Interviewer: The site on this transcriptional regulator mixes oily side chains with charged ones. How does a small helical binder cover the first kind without burying the second unpaired?

The target sequence is: MSVHPRERLVPELLHPLRLSIVAKIVGTHSITFRELRDDLGVSDAALSRHCSNLEAAGLVSVTKTFIGKTARTRLSMTTDGEVRWQSHRTAFCELIGVDTGPLSATEPTGDAAPADDATPHPHRRARS

The starting binder, 64 residues long, is: SPKEEEAEVLRNSKSPAMKRWVLVAYKLTRAFKKFQASGYDEDDAARVRALYAQWLEALPKMLQ

Folding the sequences together gives this model.
Amino acid sequence: MSVHPRERLVPELLHPLRLSIVAKIVGTHSITFRELRDDLGVSDAALSRHCSNLEAAGLVSVTKTFIGKTARTRLSMTTDGEVRWQSHRTAFCELIGVDTGPLSATEPTGDAAPADDATPHPHRRARS
Amino acid sequence: SPKEEEAEVLRNSKSPAMKRWVLVAYKLTRAFKKFQASGYDEDDAARVRALYAQWLEALPKMLQ
Repeated sequence: MSVHPRERLVPELLHPLRLSIVAKIVGTHSITFRELRDDLGVSDAALSRHCSNLEAAGLVSVTKTFIGKTARTRLSMTTDGEVRWQSHRTAFCELIGVDTGPLSATEPTGDAAPADDATPHPHRRARS
Repeated sequence: SPKEEEAEVLRNSKSPAMKRWVLVAYKLTRAFKKFQASGYDEDDAARVRALYAQWLEALPKMLQ
């Protein structure tokens, strides 16, 4: 599979509401469906559809728990989802030519960097 | 539809910070899709960078 940043984007995260949902779940680690709905201000149907899409894509885990007889739906990131989230962010920033933030990728890639694609800074390459 | 969902956020969000952050996400993804469609044109990249900065500015209060 190509390692180009265009190929590392996660299609589900190019939708604005799904981007917001995943970023919120990452930031809170775990969140209930009701909390997420109230934070975002969207309908149950819209949120349910997007959460189902994210679950089917393997990005989030949906767990039902019970308080007495009442079911609660909780969302969290899967292990694969965490990896794909970070890869998506890195690829997105690579494509638009910005640093992804405080990540301390060494500016020169003078060590045995794996396949030169492990340093996600195409503009650093372009500058050189 | 993304337009209908965006309108729901405008009507129903009670948190100004969350509202701003989500609405910037809508602008950001629209700009990114235009950037992709143009074949990654530099003028479109500049637009995306500006919106990404706005998205990051709003992010710490909600997610960190």

Designer: We can compare variants, each built on the best design so far, the template. Every structure and binding outcome here is a computational prediction, not a measurement.

Interviewer: Would you expect K to V at position 33, with L to T at position 63, to loosen the binder's hold?

Designer: No, the predicted hold is about the same, so the template stays. Binder K33 only grazes target L14, while L63, ending the third helix, rests on target K24 and G27. Neither replacement keeps a steady contact, so these interactions seem dispensable here.

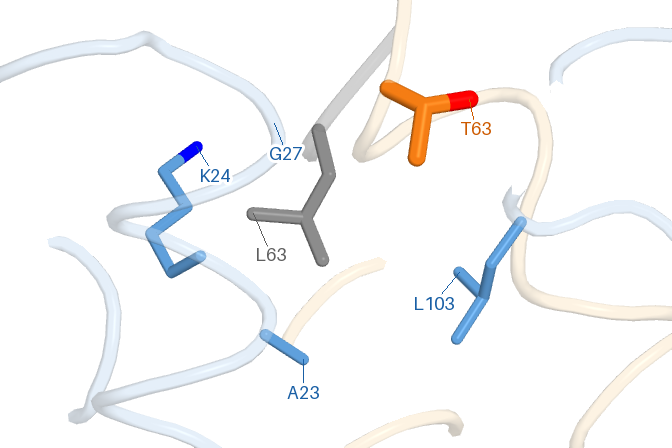
L to T at position 63, old side chain gray and new orange, with target A23, K24, G27 and L103 in blue. The close-ups each come from a single predicted structure, whose polar contacts are dashed; the description keeps to bonds found in a majority of the models.

Interviewer: E to N at position 8, with L to K at position 28, would impair recognition. True?

Designer: True, predicted recognition is severely impaired. In the template, binder E8 hydrogen-bonds to the backbone of target S43, and binder L28 lies against target F92. The variant cannot be placed reliably. Burying lysine's charge may be costly, but the two changes aren't separated.

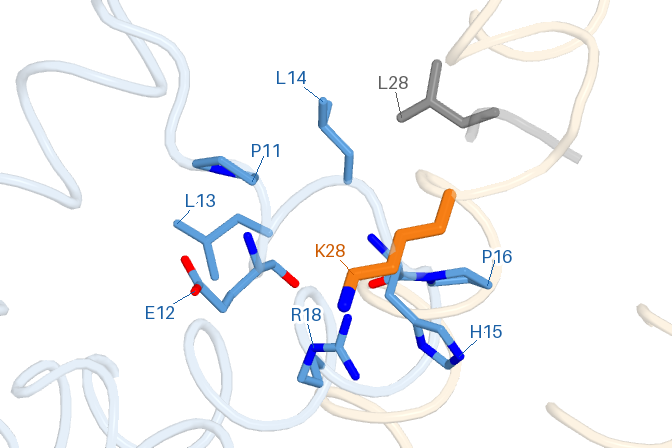
L to K at position 28, overlaid on the earlier pose, near target L14, H15 and P16.

Interviewer: Does F to Q at position 32, with Y to M at position 40, weaken or strengthen the grip?

Designer: Neither, the modelled grip is essentially unchanged. Binder F32, in the second helix, touches target L9, L14, F92 and I96; glutamine keeps only F92. In the binder's loop, methionine takes over tyrosine's contacts with target R6 and L95.

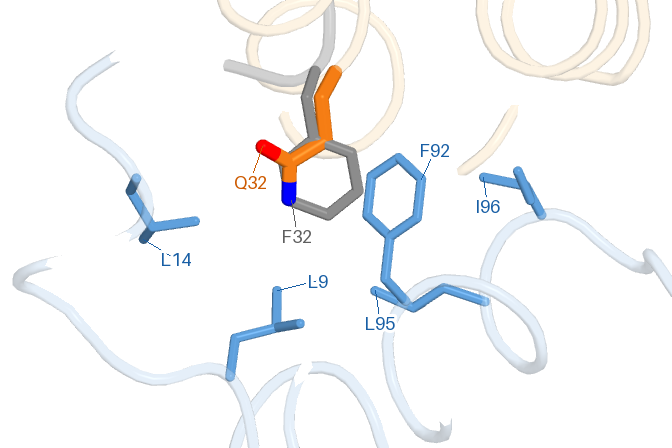
F to Q at position 32, with target L9, L14, F92 and I96.

Interviewer: Is T to W at position 29, with V to Y at position 48, likely to harm binding?

Designer: No, it is predicted to be neutral. Tryptophan keeps target P16 but loses L14, and tyrosine meets target F92 and I96 as valine does. The extra bulk brings no evident benefit.

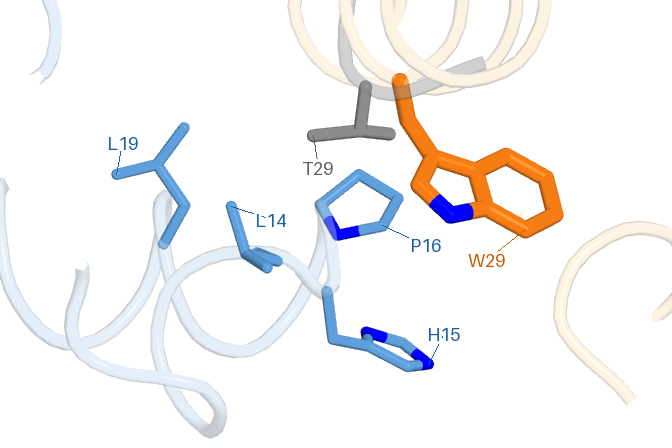
T to W at position 29, with target L14, H15, P16 and L19.

Interviewer: Would F to V at position 32, alone, loosen the hold?

Designer: No, the computed hold is about level. Of the ring's target partners, valine reaches only F92, and binder L28 loses touch with that residue. The remaining interface presumably compensates.

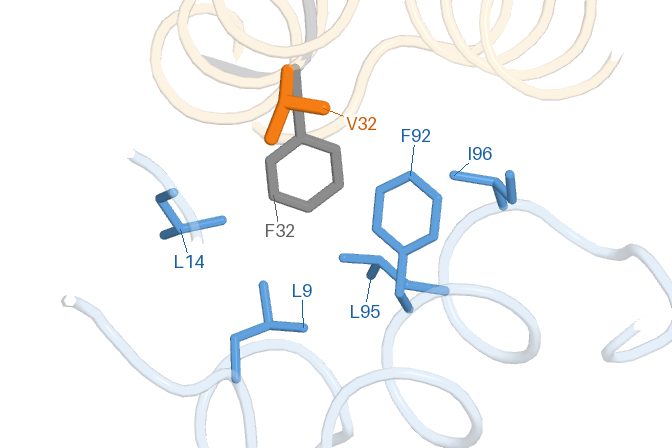
F to V at position 32, with target L9, L14, F92 and I96.

Interviewer: Y to V at position 52 would impair recognition. True?

Designer: Not true; predicted recognition stays steady. Binder Y52, in the third helix, covers target F92, C93, I96 and V98, a patch valine hardly reaches. Binder L56 picks up target L103, perhaps offsetting the loss.

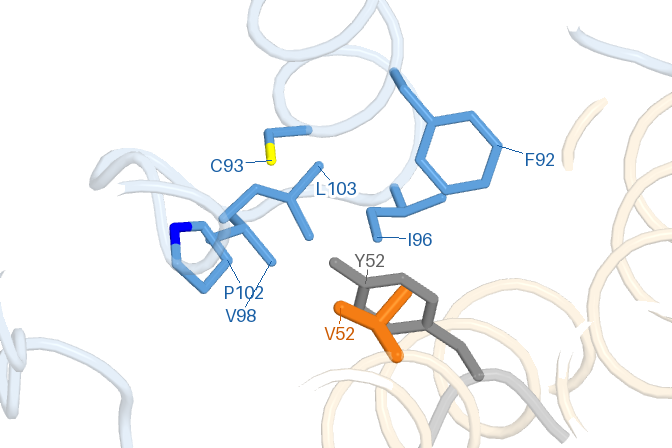
Y to V at position 52, with target F92, C93, I96 and V98.

Interviewer: Does E to Q at position 5, with N to Y at position 12, weaken or strengthen the grip?

Designer: It strengthens the predicted grip, and this becomes the template. The contacts don't explain why. Binder E5 has a salt bridge to target R49 and a hydrogen bond to target H50, and binder N12 touches target G41. Neither replacement in this first helix makes steady contact, and binder E8 loses its hydrogen bond too.

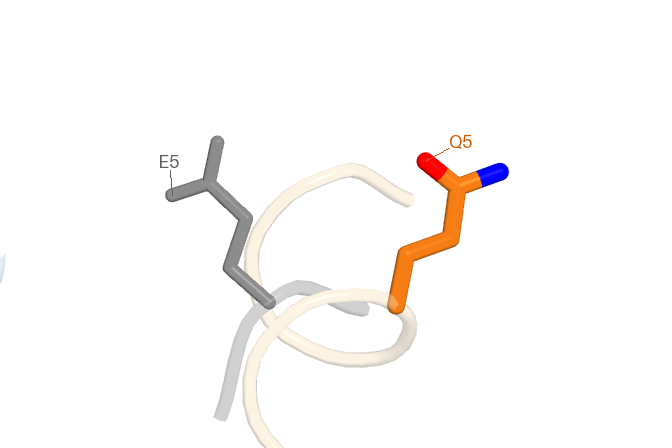
E to Q at position 5, the old binder overlaid on the new pose, with no target residue near enough to draw.

Interviewer: Is R to M at position 49 likely to be harmful?

Designer: Yes, it is predicted to be very harmful. Binder R49 lies along target I96 and V98 and hydrogen-bonds to the I96 backbone. Methionine keeps only the V98 contact. Its side chain cannot donate a hydrogen bond, which plausibly accounts for the drop.

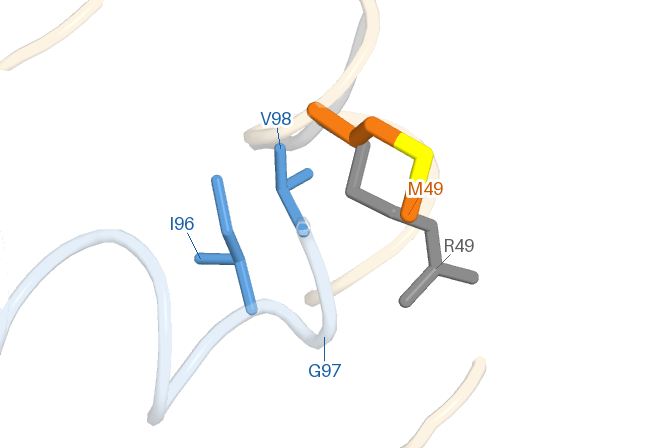
R to M at position 49, with target I96, G97 and V98.

Interviewer: Would you expect P to A at position 16, with L to Y at position 59, to loosen the hold?

Designer: No, the modelled hold is much the same. Binder position 16 has no steady contact either way. Position 59 trades target L103 for packing and a backbone hydrogen bond at target A23, apparently an even exchange.

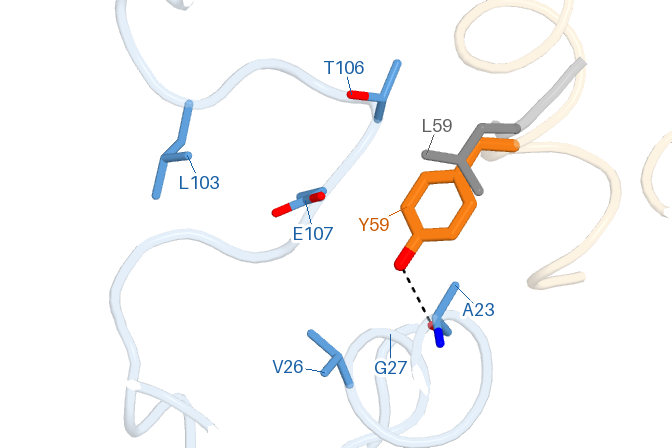
L to Y at position 59, with target A23, V26, G27 and L103.

Interviewer: L to S at position 63 would impair recognition. True?

Designer: Not true; computed recognition holds steady. The small, polar serine gives up target K24 and only brushes G27, again suggesting that leucine's packing here adds little.

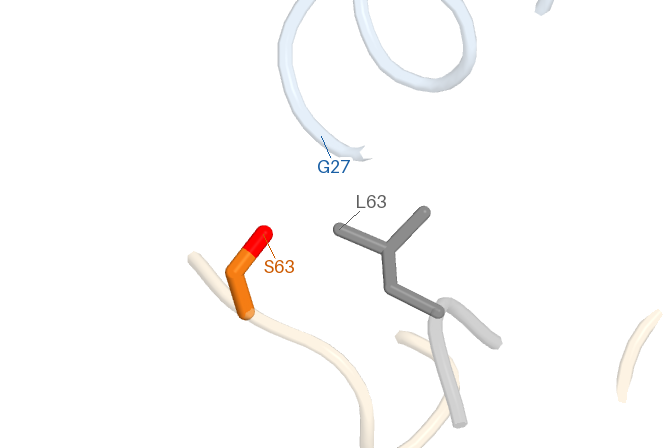
L to S at position 63, the old binder overlaid on the new pose, with target G27.

Interviewer: On the current template, does F to V at position 32 weaken or strengthen the grip?

Designer: It greatly weakens the predicted grip. As before, valine keeps only target F92 and binder L28 loses that contact, so local packing doesn't explain the different outcome. Perhaps, with the first helix less engaged, the binder depends more on this hydrophobic cluster.

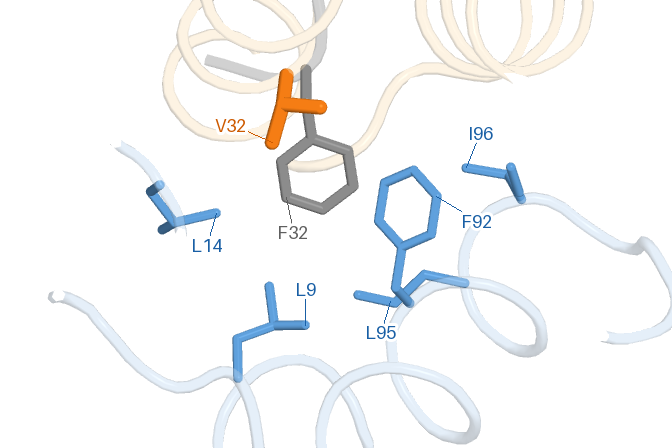
F to V at position 32, with target L9, L14, F92 and I96.

Interviewer: Is W to F at position 21 likely to harm binding?

Designer: No, it is predicted to help, and this becomes the template. Both rings sit against target S20 and A23. Binder S15 gains a hydrogen bond to target D39, and binder W55 shifts from target A23 to W85. The smaller ring may let its neighbours settle better.

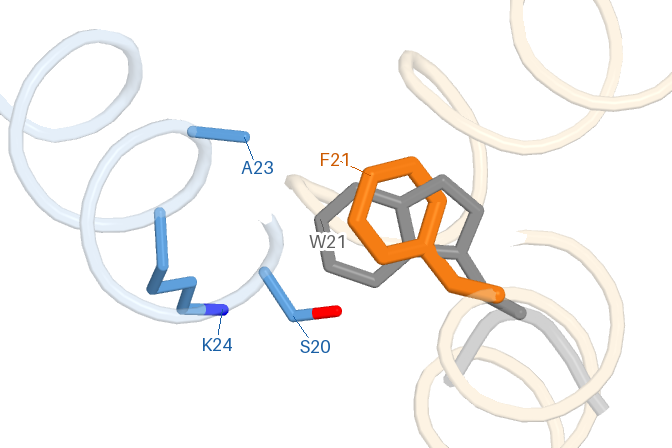
W to F at position 21, with target S20, A23 and K24.

Interviewer: Would Y to N at position 12, restoring the starting residue, loosen the hold?

Designer: No, the expected hold is about unchanged, so tyrosine stays. It only skims target G41, whereas asparagine hydrogen-bonds to that backbone without evident benefit. This hints that the earlier paired gain owes more to binder Q5.

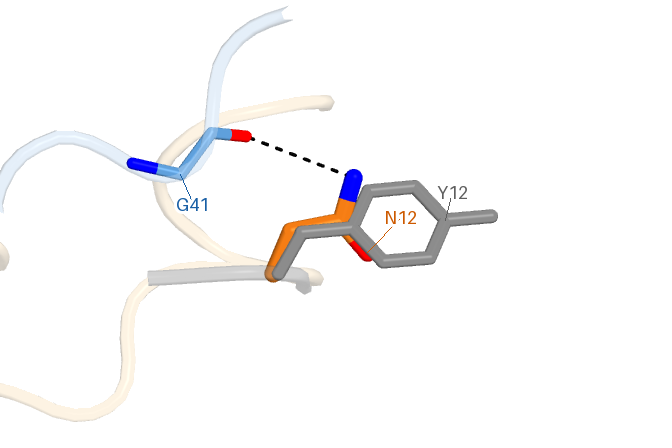
Y to N at position 12, with target G41.

Interviewer: Y to F at position 52 would impair recognition. True?

Designer: Not true; modelled recognition stays level. Phenylalanine covers the same target residues, F92, C93, I96 and V98, so tyrosine's hydroxyl appears unnecessary.

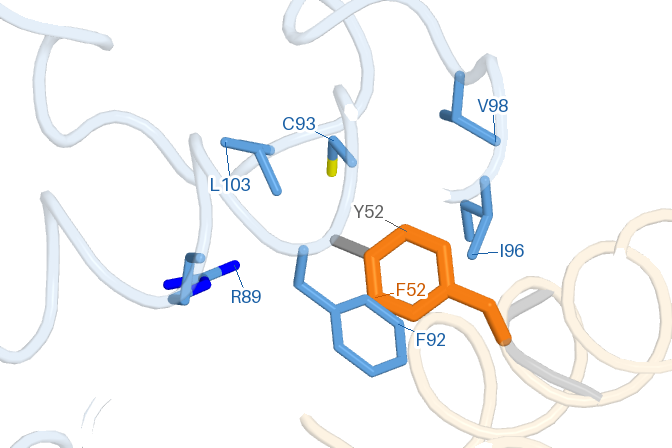
Y to F at position 52, with target F92, C93, I96 and V98.

Interviewer: Does V to S at position 48, with M to H at position 62, weaken or strengthen the grip?

Designer: It weakens the computed grip. Serine keeps target I96 but loses F92. Binder M62 nestles against target A23 and K24, with a backbone hydrogen bond to the latter, while histidine makes only glancing contact. Both changes replace hydrophobic side chains with polar ones, and either could be responsible.

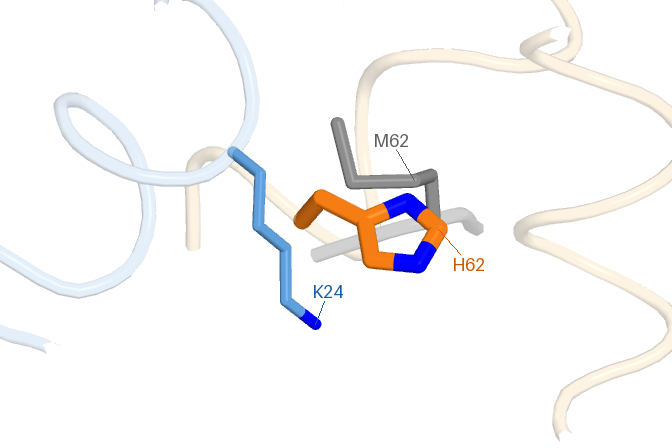
M to H at position 62, the old binder overlaid on the new pose, with target K24.

Interviewer: Is M to R at position 18, with L to P at position 63, likely to be harmful?

Designer: Yes, the predicted harm is large. Binder M18 lies against target K24, D39 and L40; arginine instead hydrogen-bonds to the backbone of target D38 and D39. The pose shifts, and binder S13 and S15 lose their bonds to target D39. Proline makes no steady contact and may disturb the helix end, so neither change can be singled out.

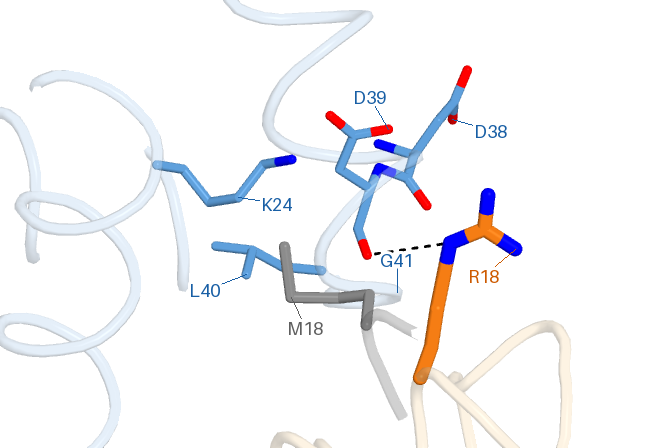
M to R at position 18, with target K24, D38, D39 and L40.

Interviewer: Which design is best overall?

Designer: The one combining E to Q at position 5, N to Y at position 12 and W to F at position 21. It is predicted to bind far better than the start, with a confidently modelled interface.

Its sequence is: SPKEQEAEVLRYSKSPAMKRFVLVAYKLTRAFKKFQASGYDEDDAARVRALYAQWLEALPKMLQ

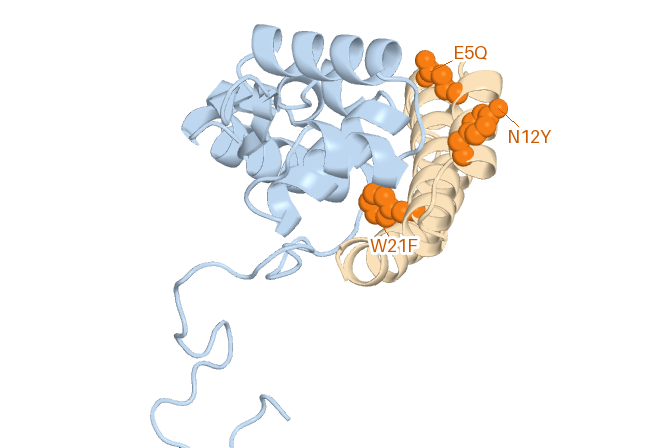
The final complex, target pale blue and binder pale orange, with side chains that differ from the start as orange spheres.

Interviewer: What does this target want from a binder?

Designer: The predictions favor hydrophobic cover around target F92 and I96, with hydrogen bonds at its edge. On the binder, that means phenylalanine at 32, arginine at 49 to reach the target backbone, and probably nonpolar surface at 28 and 48. Near target A23 and K24, they favor phenylalanine over tryptophan at binder position 21, and tentatively methionines at 18 and 62, with binder S13 and S15 bonding to target D39. Glutamine seems preferable to glutamate at binder position 5, while 12, 52 and 63 tolerate some variety.

They disfavor methionine at binder position 49 and, judging only from paired changes, a positive charge at 18 or 28, serine at 48 or histidine at 62. Valine at 32 is also best avoided: a change that one template tolerates can be costly in another.